# Designing a minibinder for a Bacillota phosphoglucomutase

The target is a phosphoglucomutase (alpha-D-glucose-1,6-bisphosphate-dependent) from Bacillota.

Target sequence: MLIAEMAAWYRKQGLTLADALEQLYQRYGYFAENQISIVLKGQEGAARIGRIMDAFRAGKPQSFGRFCVAETIDYLHGYQDIPASNVLRFSMTDGSWFALRPSGTEPKIKFYYYAVNSDPAVSAKAVRDMIQAVTEMIDAVK

Starting binder sequence: SKEEEKRTKKQYKALVKKFKKSLKKLKKLDDDGDELMAFEFKLFNIKNHKPMNAGDKLIMLMLADIELQATIAKFAKEKAQ

Predicted structure:
Amino acid sequence: MLIAEMAAWYRKQGLTLADALEQLYQRYGYFAENQISIVLKGQEGAARIGRIMDAFRAGKPQSFGRFCVAETIDYLHGYQDIPASNVLRFSMTDGSWFALRPSGTEPKIKFYYYAVNSDPAVSAKAVRDMIQAVTEMIDAVK
Amino acid sequence: SKEEEKRTKKQYKALVKKFKKSLKKLKKLDDDGDELMAFEFKLFNIKNHKPMNAGDKLIMLMLADIELQATIAKFAKEKAQ
């Protein structure tokens, strides 16, 4: 296993894997990530998922609460290493982003959240604030 | 050194290949694709991190690989039950 070899290599340098990760965070910022599933019940759930995806894809919101959108990426025809899929990503001006993907097997939408900041508390709060703002928008889609 | 950099880049590329093979394995186990997509994003973000050199990318990918193998093992155990 390459991980055990890496841990041994860092121990020779006087470091642990935890130390190596902390050095990366200090160099590149502290990453905060979360995933949230929203389940939409019944036969109306699938239709509402469609309306939610339309609101995000066609509506092209330019902000989510305090977060300003810098770029919207639609993966429907693929994007770089990510194959074509029903995924929509909003990248914010502060470097944070979220993505949403409807399930093909259940009436749910999966959300992926990412933020980075030199202060880990700020990264964590950014993810929480983004989840709240996005959820408020979803609740408004009838 | 130049030799260490070359070895590190080779290790990184090999781990990317291993990670992609593991994603194919996860695809067969993850029925709704939620975890598969999470790891696809993780790989994409590591590969395309512009300031990060190959050595730093290797560390990040090794940590992601630990999570991926644990996830595969979890799904494989659930299917065996």
């Amino acid at each position: 296993m390459l991980i055990a070899e890496m841990a041994a290599w860092y121990r020779k340098q006087g470091l642990t894997l935890a130390d190596a990760l902390e050095q990366l965070y200090q160099r590149y910022g502290y990453f905060a990530e979360n995933q949230i599933s929203i389940v939409l019940k019944g036969q109306e759930g699938a239709a509402r998922i469609g309306r939610i995806m339309d609101a995000f894809r066609a509506g092209k919101p330019q902000s989510f609460g305090r977060f300003c959108v810098a770029e919207t990426i639609d993966y429907l025809h693929g994007y770089q290493d990510i194959p074509a899929s029903n995924v929509l990503r909003f990248s914010m001006t502060d470097g944070s982003w979220f993505a949403l993907r409807p399930s093909g097997t259940e009436p749910k939408i999966k959300f992926y959240y990412y933020a980075v900041n030199s202060d880990p508390a700020v990264s964590a709060k950014a993810v929480r604030d983004m989840i709240q703002a996005v959820t408020e928008m979803i609740d408004a889609v009838k | 050194s130049k030799e260490e950099e070359k070895r590190t880049k080779k290790q990184y590329k090999a781990l990317v290949k291993k990670f992609k093979k593991s994603l194919k394995k996860l695809k067969k186990l993850d029925d709704d694709g939620d975890e598969l997509m999470a790891f696809e994003f993780k790989l994409f973000n590591i590969k395309n991190h512009k300031p990060m050199n190959a050595g730093d990318k290797l560390i990040m990918l090794m940590l992601a690989d630990i999570e991926l193998q644990a996830t595969i093992a979890k799904f494989a155990k659930e299917k065996a039950q």

Every structure and effect on binding described here is a computed estimate, and none has been measured.

## M37→Q + P51→I

How would you categorise M37→Q + P51→I in the binder: predicted to enhance affinity, reduce it or leave it alone? Predicted to enhance it, so this becomes the working design.

In the binder's second helix, Q37 meets the same target residues as methionine did: V87, R101 and Y112. A polar amide may suit the neighbouring arginine. In the following loop, isoleucine takes proline's place against target Y28. With the partners unchanged, the contacts do not explain the gain, and neither substitution can claim it alone.

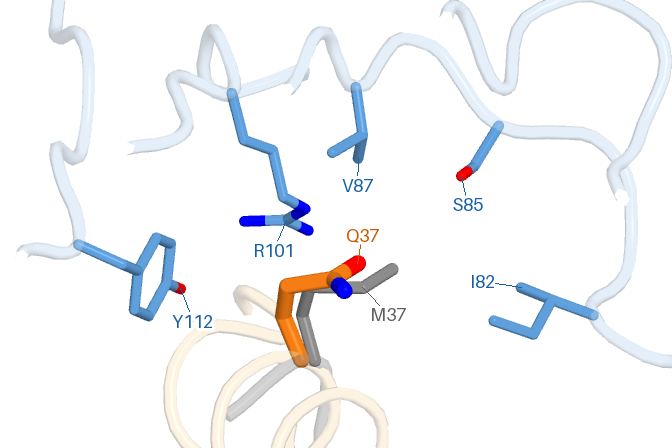
M37→Q near target V87, R101 and Y112, with the old side chain gray, the new one orange and target residues blue. In every panel, a dashed line is a polar contact in that particular model; the discussion ignores those that don't recur across predictions.

## G33→S + M62→K

Does the G33→S + M62→K design still hold onto the target as well in the model? No, far less well, and both substitutions are dropped.

The binder's loop residue G33 only grazes target R101 and Y112, while M62, in the third helix, rests against target M6. The new design cannot be placed reliably on the target. Lysine may bring charge into a greasy patch, or serine may disturb a loop that needs glycine's flexibility.

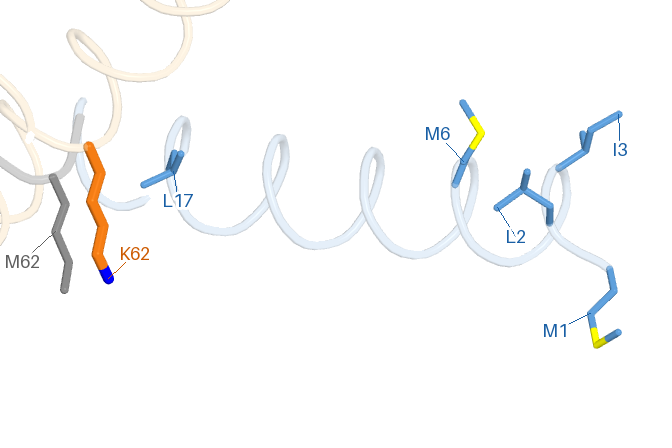
M62→K near target L2, I3, M6 and L17.

## K47→R

If K47→R were the only difference from the working design, would predicted binding remain the same? Yes, about the same, so K47 stays.

Both side chains reach from the binder's second helix to form a salt bridge with target D81, suggesting that either positive group serves. The binder's Q37 loses target V87 and its K42 loses target E33, at no evident net cost.

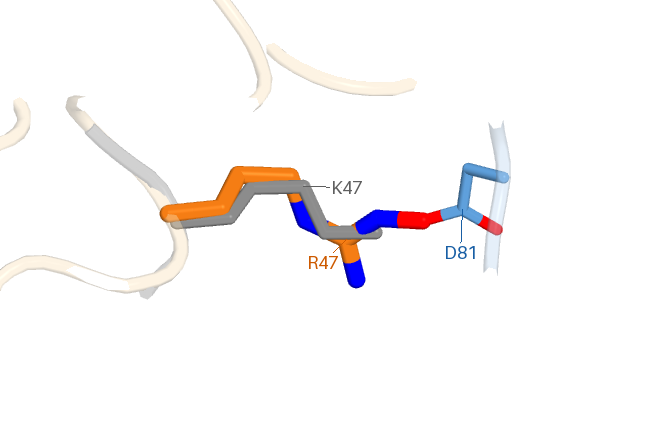
K47→R beside target D81.

## L63→M

If we make L63→M, do we lose predicted affinity? No, it is roughly kept, and the working design stands.

In the binder's third helix, leucine touches target M6, whereas methionine lies against target L17 and L21. Trading one hydrophobic contact for others appears to bring no advantage.

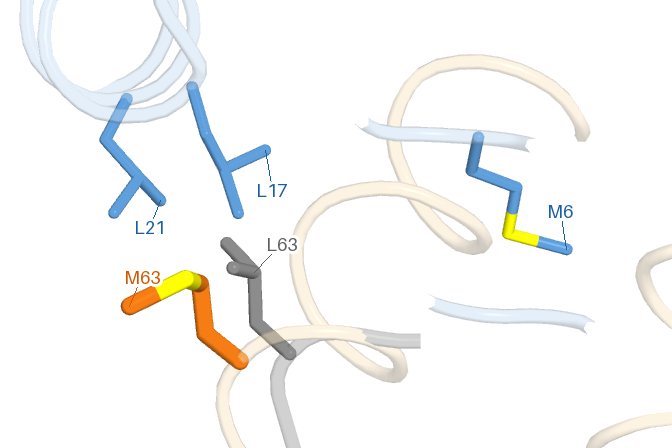
L63→M near target M6, L17 and L21.

## F41→R + I59→E

After F41→R + I59→E, is the binder expected to bind more or less avidly? Far less avidly, it seems, and the pair is discarded.

F41, in the binder's second helix, nestles among target Y75, W97, A99 and Y112. I59, in the third, meets target Y10 and L24. The altered binder has no dependable modelled position. Putting charges into these largely nonpolar sites is the likely cause, though their separate costs are unknown.

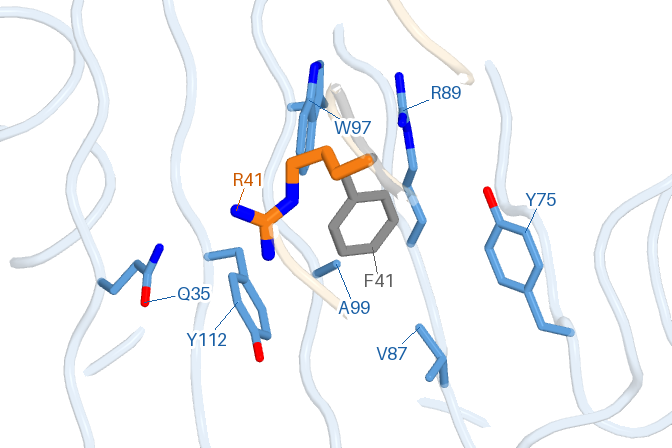
F41→R laid onto the earlier design's pose, among target Y75, V87, W97, A99 and Y112.

## K47→Q

Say we engineer K47→Q into the binder: does the model show a gain, a loss or no real change in binding? A loss, so lysine remains.

Neutral glutamine cannot form the salt bridge with target D81 and finds no lasting partner. The binder's K20 also loses its bridge to D81. Since arginine is tolerated at position 47, positive charge is probably what counts.

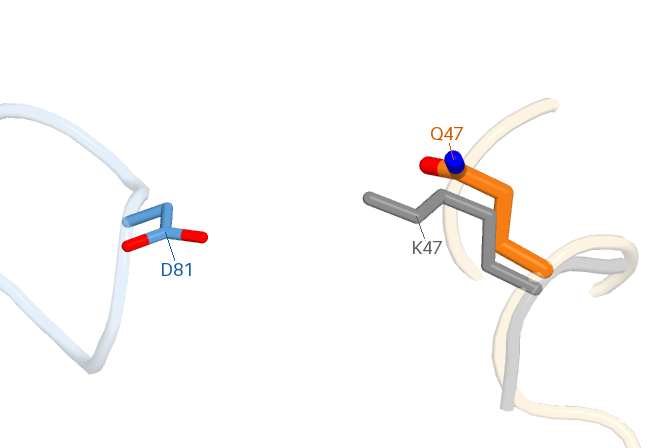
K47→Q beside target D81.

## N45→D

Would you class N45→D as raising, lowering or preserving predicted affinity? Raising it, and D45 joins the working design.

In the binder's second helix, asparagine hydrogen-bonds to target R89 and leans on target W97. Aspartate, similar in shape but negative, forms a salt bridge with R89 and a hydrogen bond with W97. The binder's F41 also gains contact with R89. Matching the arginine's charge without adding bulk plausibly explains the improvement.

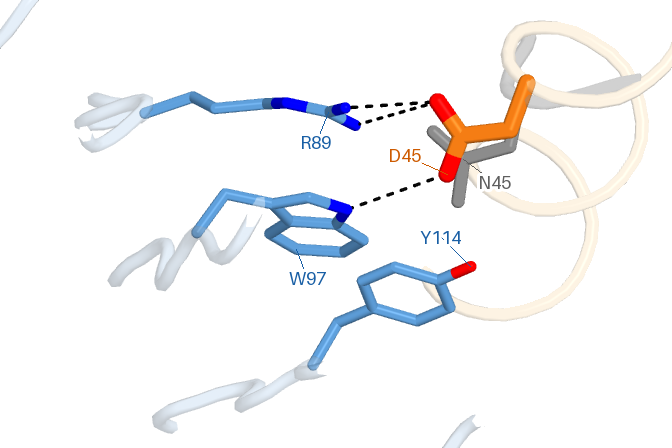
N45→D near target R89, W97 and Y114.

## A38→L

With A38→L, is the binder predicted to hold on as well as before? Yes, about as well, so A38 is retained.

Leucine keeps this second-helix position against target Y112 and also reaches target Q35. The binder's N48 picks up a hydrogen bond to target Q80. There seems to be room for a larger side chain, but no reward for filling it.

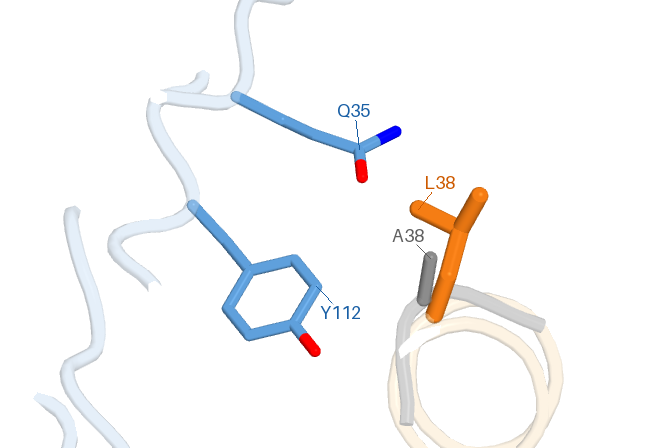
A38→L near target Q35 and Y112.

## M52→Q

Would M52→Q alone leave computed binding unchanged? No, it would decrease, and methionine stays.

M52, in the loop before the binder's third helix, lies against target Y28. Glutamine does not maintain that contact, and the binder's H49 loses Y28 too. A nonpolar side chain probably helps seat this loop on the ring. The same methionine-to-glutamine swap is part of an improvement at position 37, so the surroundings seem to matter.

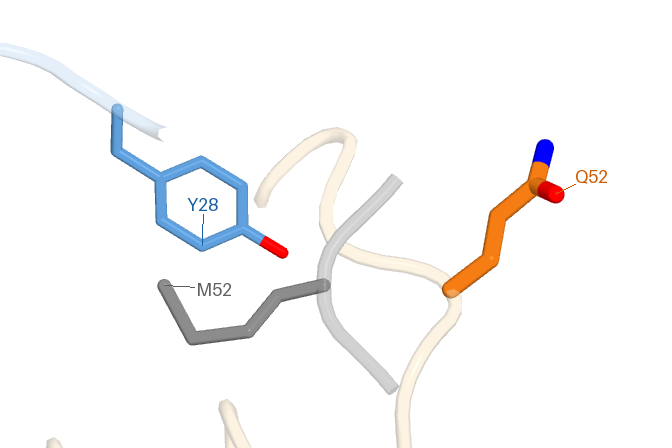
M52→Q beside target Y28.

## D45→E + K47→A

Does making D45→E + K47→A cost predicted affinity? Yes, affinity falls, and neither is kept.

The binder's E45 preserves the salt bridge to target R89 and the hydrogen bond to target W97, but A47 cannot reach target D81. That missing bridge echoes K47→Q. The longer glutamate might also contribute, since the binder's F41 slips away from target Y75 and R89.

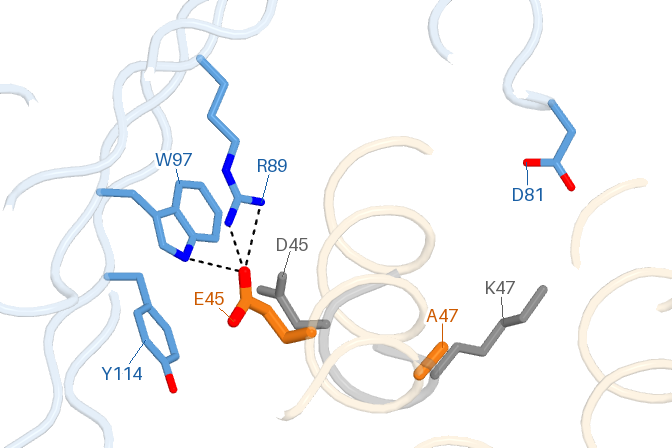
D45→E + K47→A near target D81, R89 and W97.

## D32→N

Following D32→N, is modelled binding more or less avid? Apparently neither, so the working design keeps D32.

This binder loop position retains its backbone hydrogen bond to target R101 but loses its salt bridge to target K108. Meanwhile the binder's D34 gains a bridge to target K110, which may compensate.

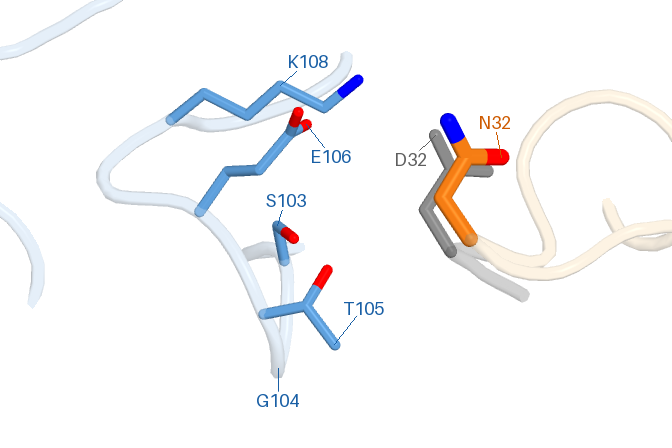
D32→N near target T105, E106 and K108.

## D56→E

Suppose we build in D56→E: should we expect a gain, a loss or no real change in binding? A predicted gain, and E56 is carried forward.

Both acids, in the binder's third helix, touch target L24, form a salt bridge with target R27 and hydrogen-bond to target Y28. Nearby, the binder's I59 trades target Y10 for L21, and its M62 leaves target M6. The contacts offer no clear explanation, though glutamate's longer reach and greater preference for helices could help.

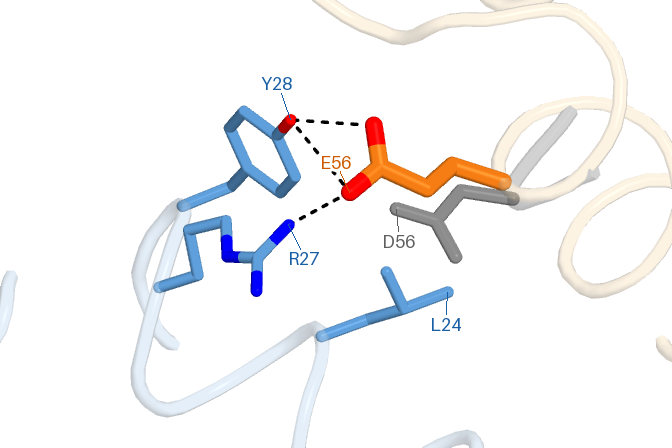
D56→E near target L24, R27 and Y28.

## K20→M + F41→W

Where does K20→M + F41→W belong: favorable, unfavorable or neutral for predicted affinity? Strongly unfavorable, so the working design is unchanged.

Methionine in the binder's first helix gives up K20's salt bridge to target D81. W41 keeps most of phenylalanine's neighbours and hydrogen-bonds to target Y75, but loses target R89. The binder's D45 loses its hydrogen bond to target W97, and its D32 comes close to the like-charged target E106. The larger ring may shift the binder, although the missing lysine could matter as much.

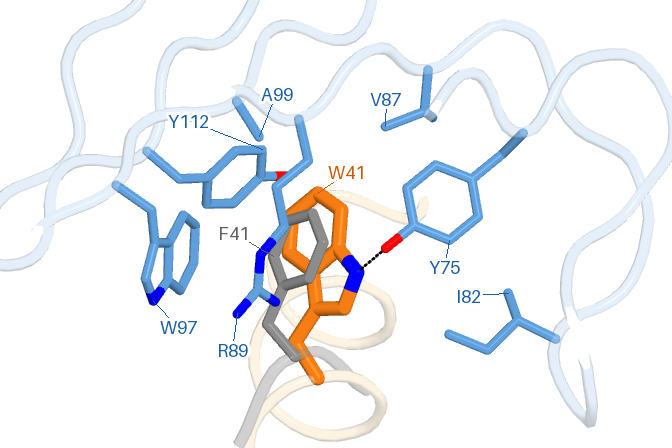
F41→W among target Y75, V87, R89, W97, A99 and Y112.

## L63→G

Does the L63→G design keep its computed grip on the target? Yes, and improves on it, becoming the working design.

The binder's leucine rests on target L21 at this stage, while glycine merely brushes target L17 and L21. The binder's M62 gains target L17, and its D34 bridges to target K110. Glycine usually destabilises helices, but removing bulk may let this one settle better. That would fit methionine, also bulky, doing no better than leucine.

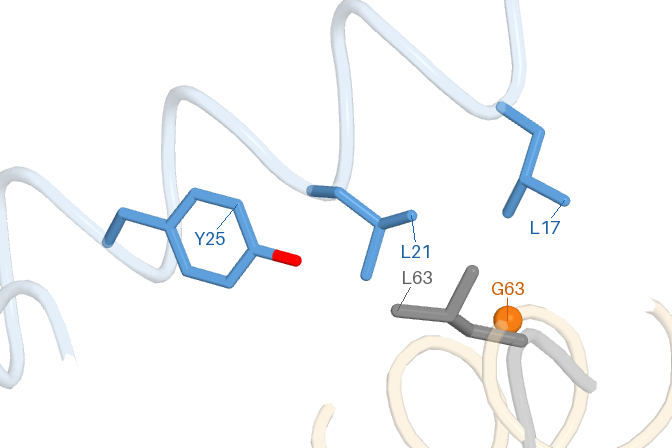
L63→G near target L17, L21 and Y25.

## E35→S

With E35→S as the sole difference, would binding be predicted to stay the same? Yes, much the same, and E35 remains.

This glutamate in the binder's second helix only skims target Q35, and serine has no regular partner. The position appears to contribute little.

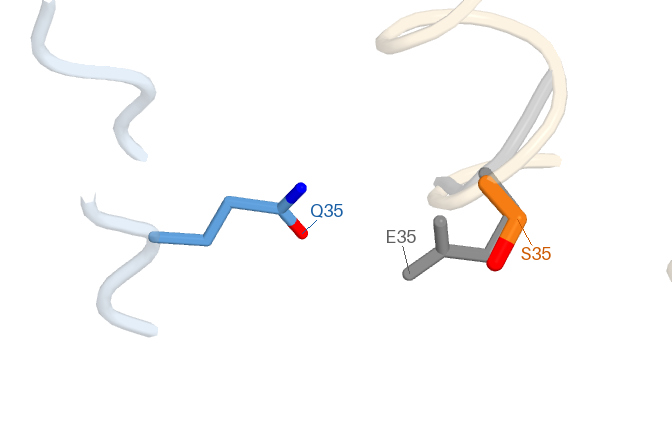
E35→S beside target Q35.

## Q11→E

If we introduce Q11→E, is affinity expected to drop? No, it is essentially kept, and the substitution is not adopted.

Glutamine in the binder's first helix touches target L2 and M6. Glutamate lets go of both, perhaps because charge suits them poorly, but these contacts seem dispensable.

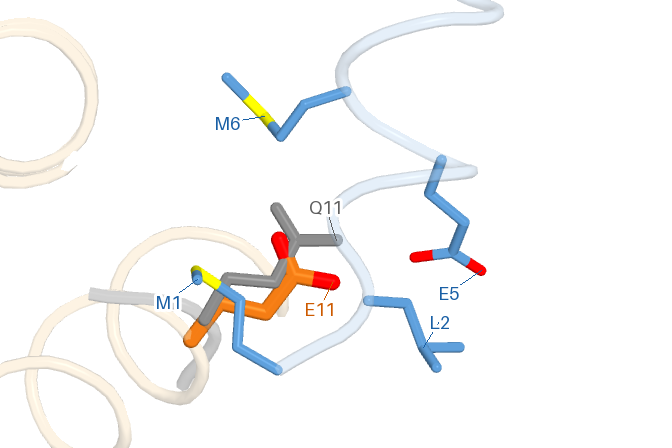
Q11→E near target L2, E5 and M6.

## What this target wants from a binder

The best design carries M37→Q + P51→I + N45→D + D56→E + L63→G. It is predicted to bind far better than the starting design, with a confidently modelled interface.

Final binder sequence: SKEEEKRTKKQYKALVKKFKKSLKKLKKLDDDGDELQAFEFKLFDIKNHKIMNAGEKLIMLMGADIELQATIAKFAKEKAQ

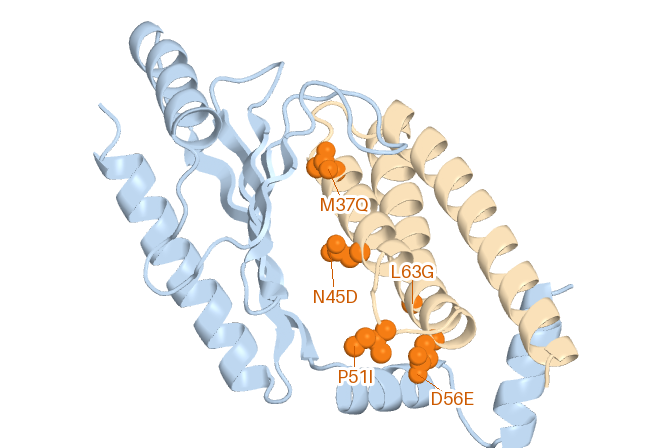
The whole final complex, with the target pale blue, the binder pale orange and side chains that differ from the start as orange spheres.

Along the binder's second helix, the predictions favor phenylalanine at 41 among the target's aromatic residues, aspartate at 45 facing target R89 and W97, and lysine or arginine at 47 facing target D81. The binder's D34, never varied, pairs with target R101, K108 and K110.

Against the target's helices, they favor a nonpolar binder residue at 52 beside target Y28, glutamate at 56 facing target R27, and glycine at 63. The binder's hydrophobic I59 and M62 cover the patch around target M6, L17, L21 and L24. Its Q37 and I51 are supported only as a pair, while positions 11, 32, 35 and 38 tolerate the substitutions tried.

The predictions argue against neutralising binder position 47 or making 52 polar. Charge at 41, 59 or 62, tryptophan at 41, and replacing G33 or K20 all warrant caution, though each appears only in a paired change. Extra contacts alone bring no assured gain, and the predictions favor side chains that match the local charge and fit the space.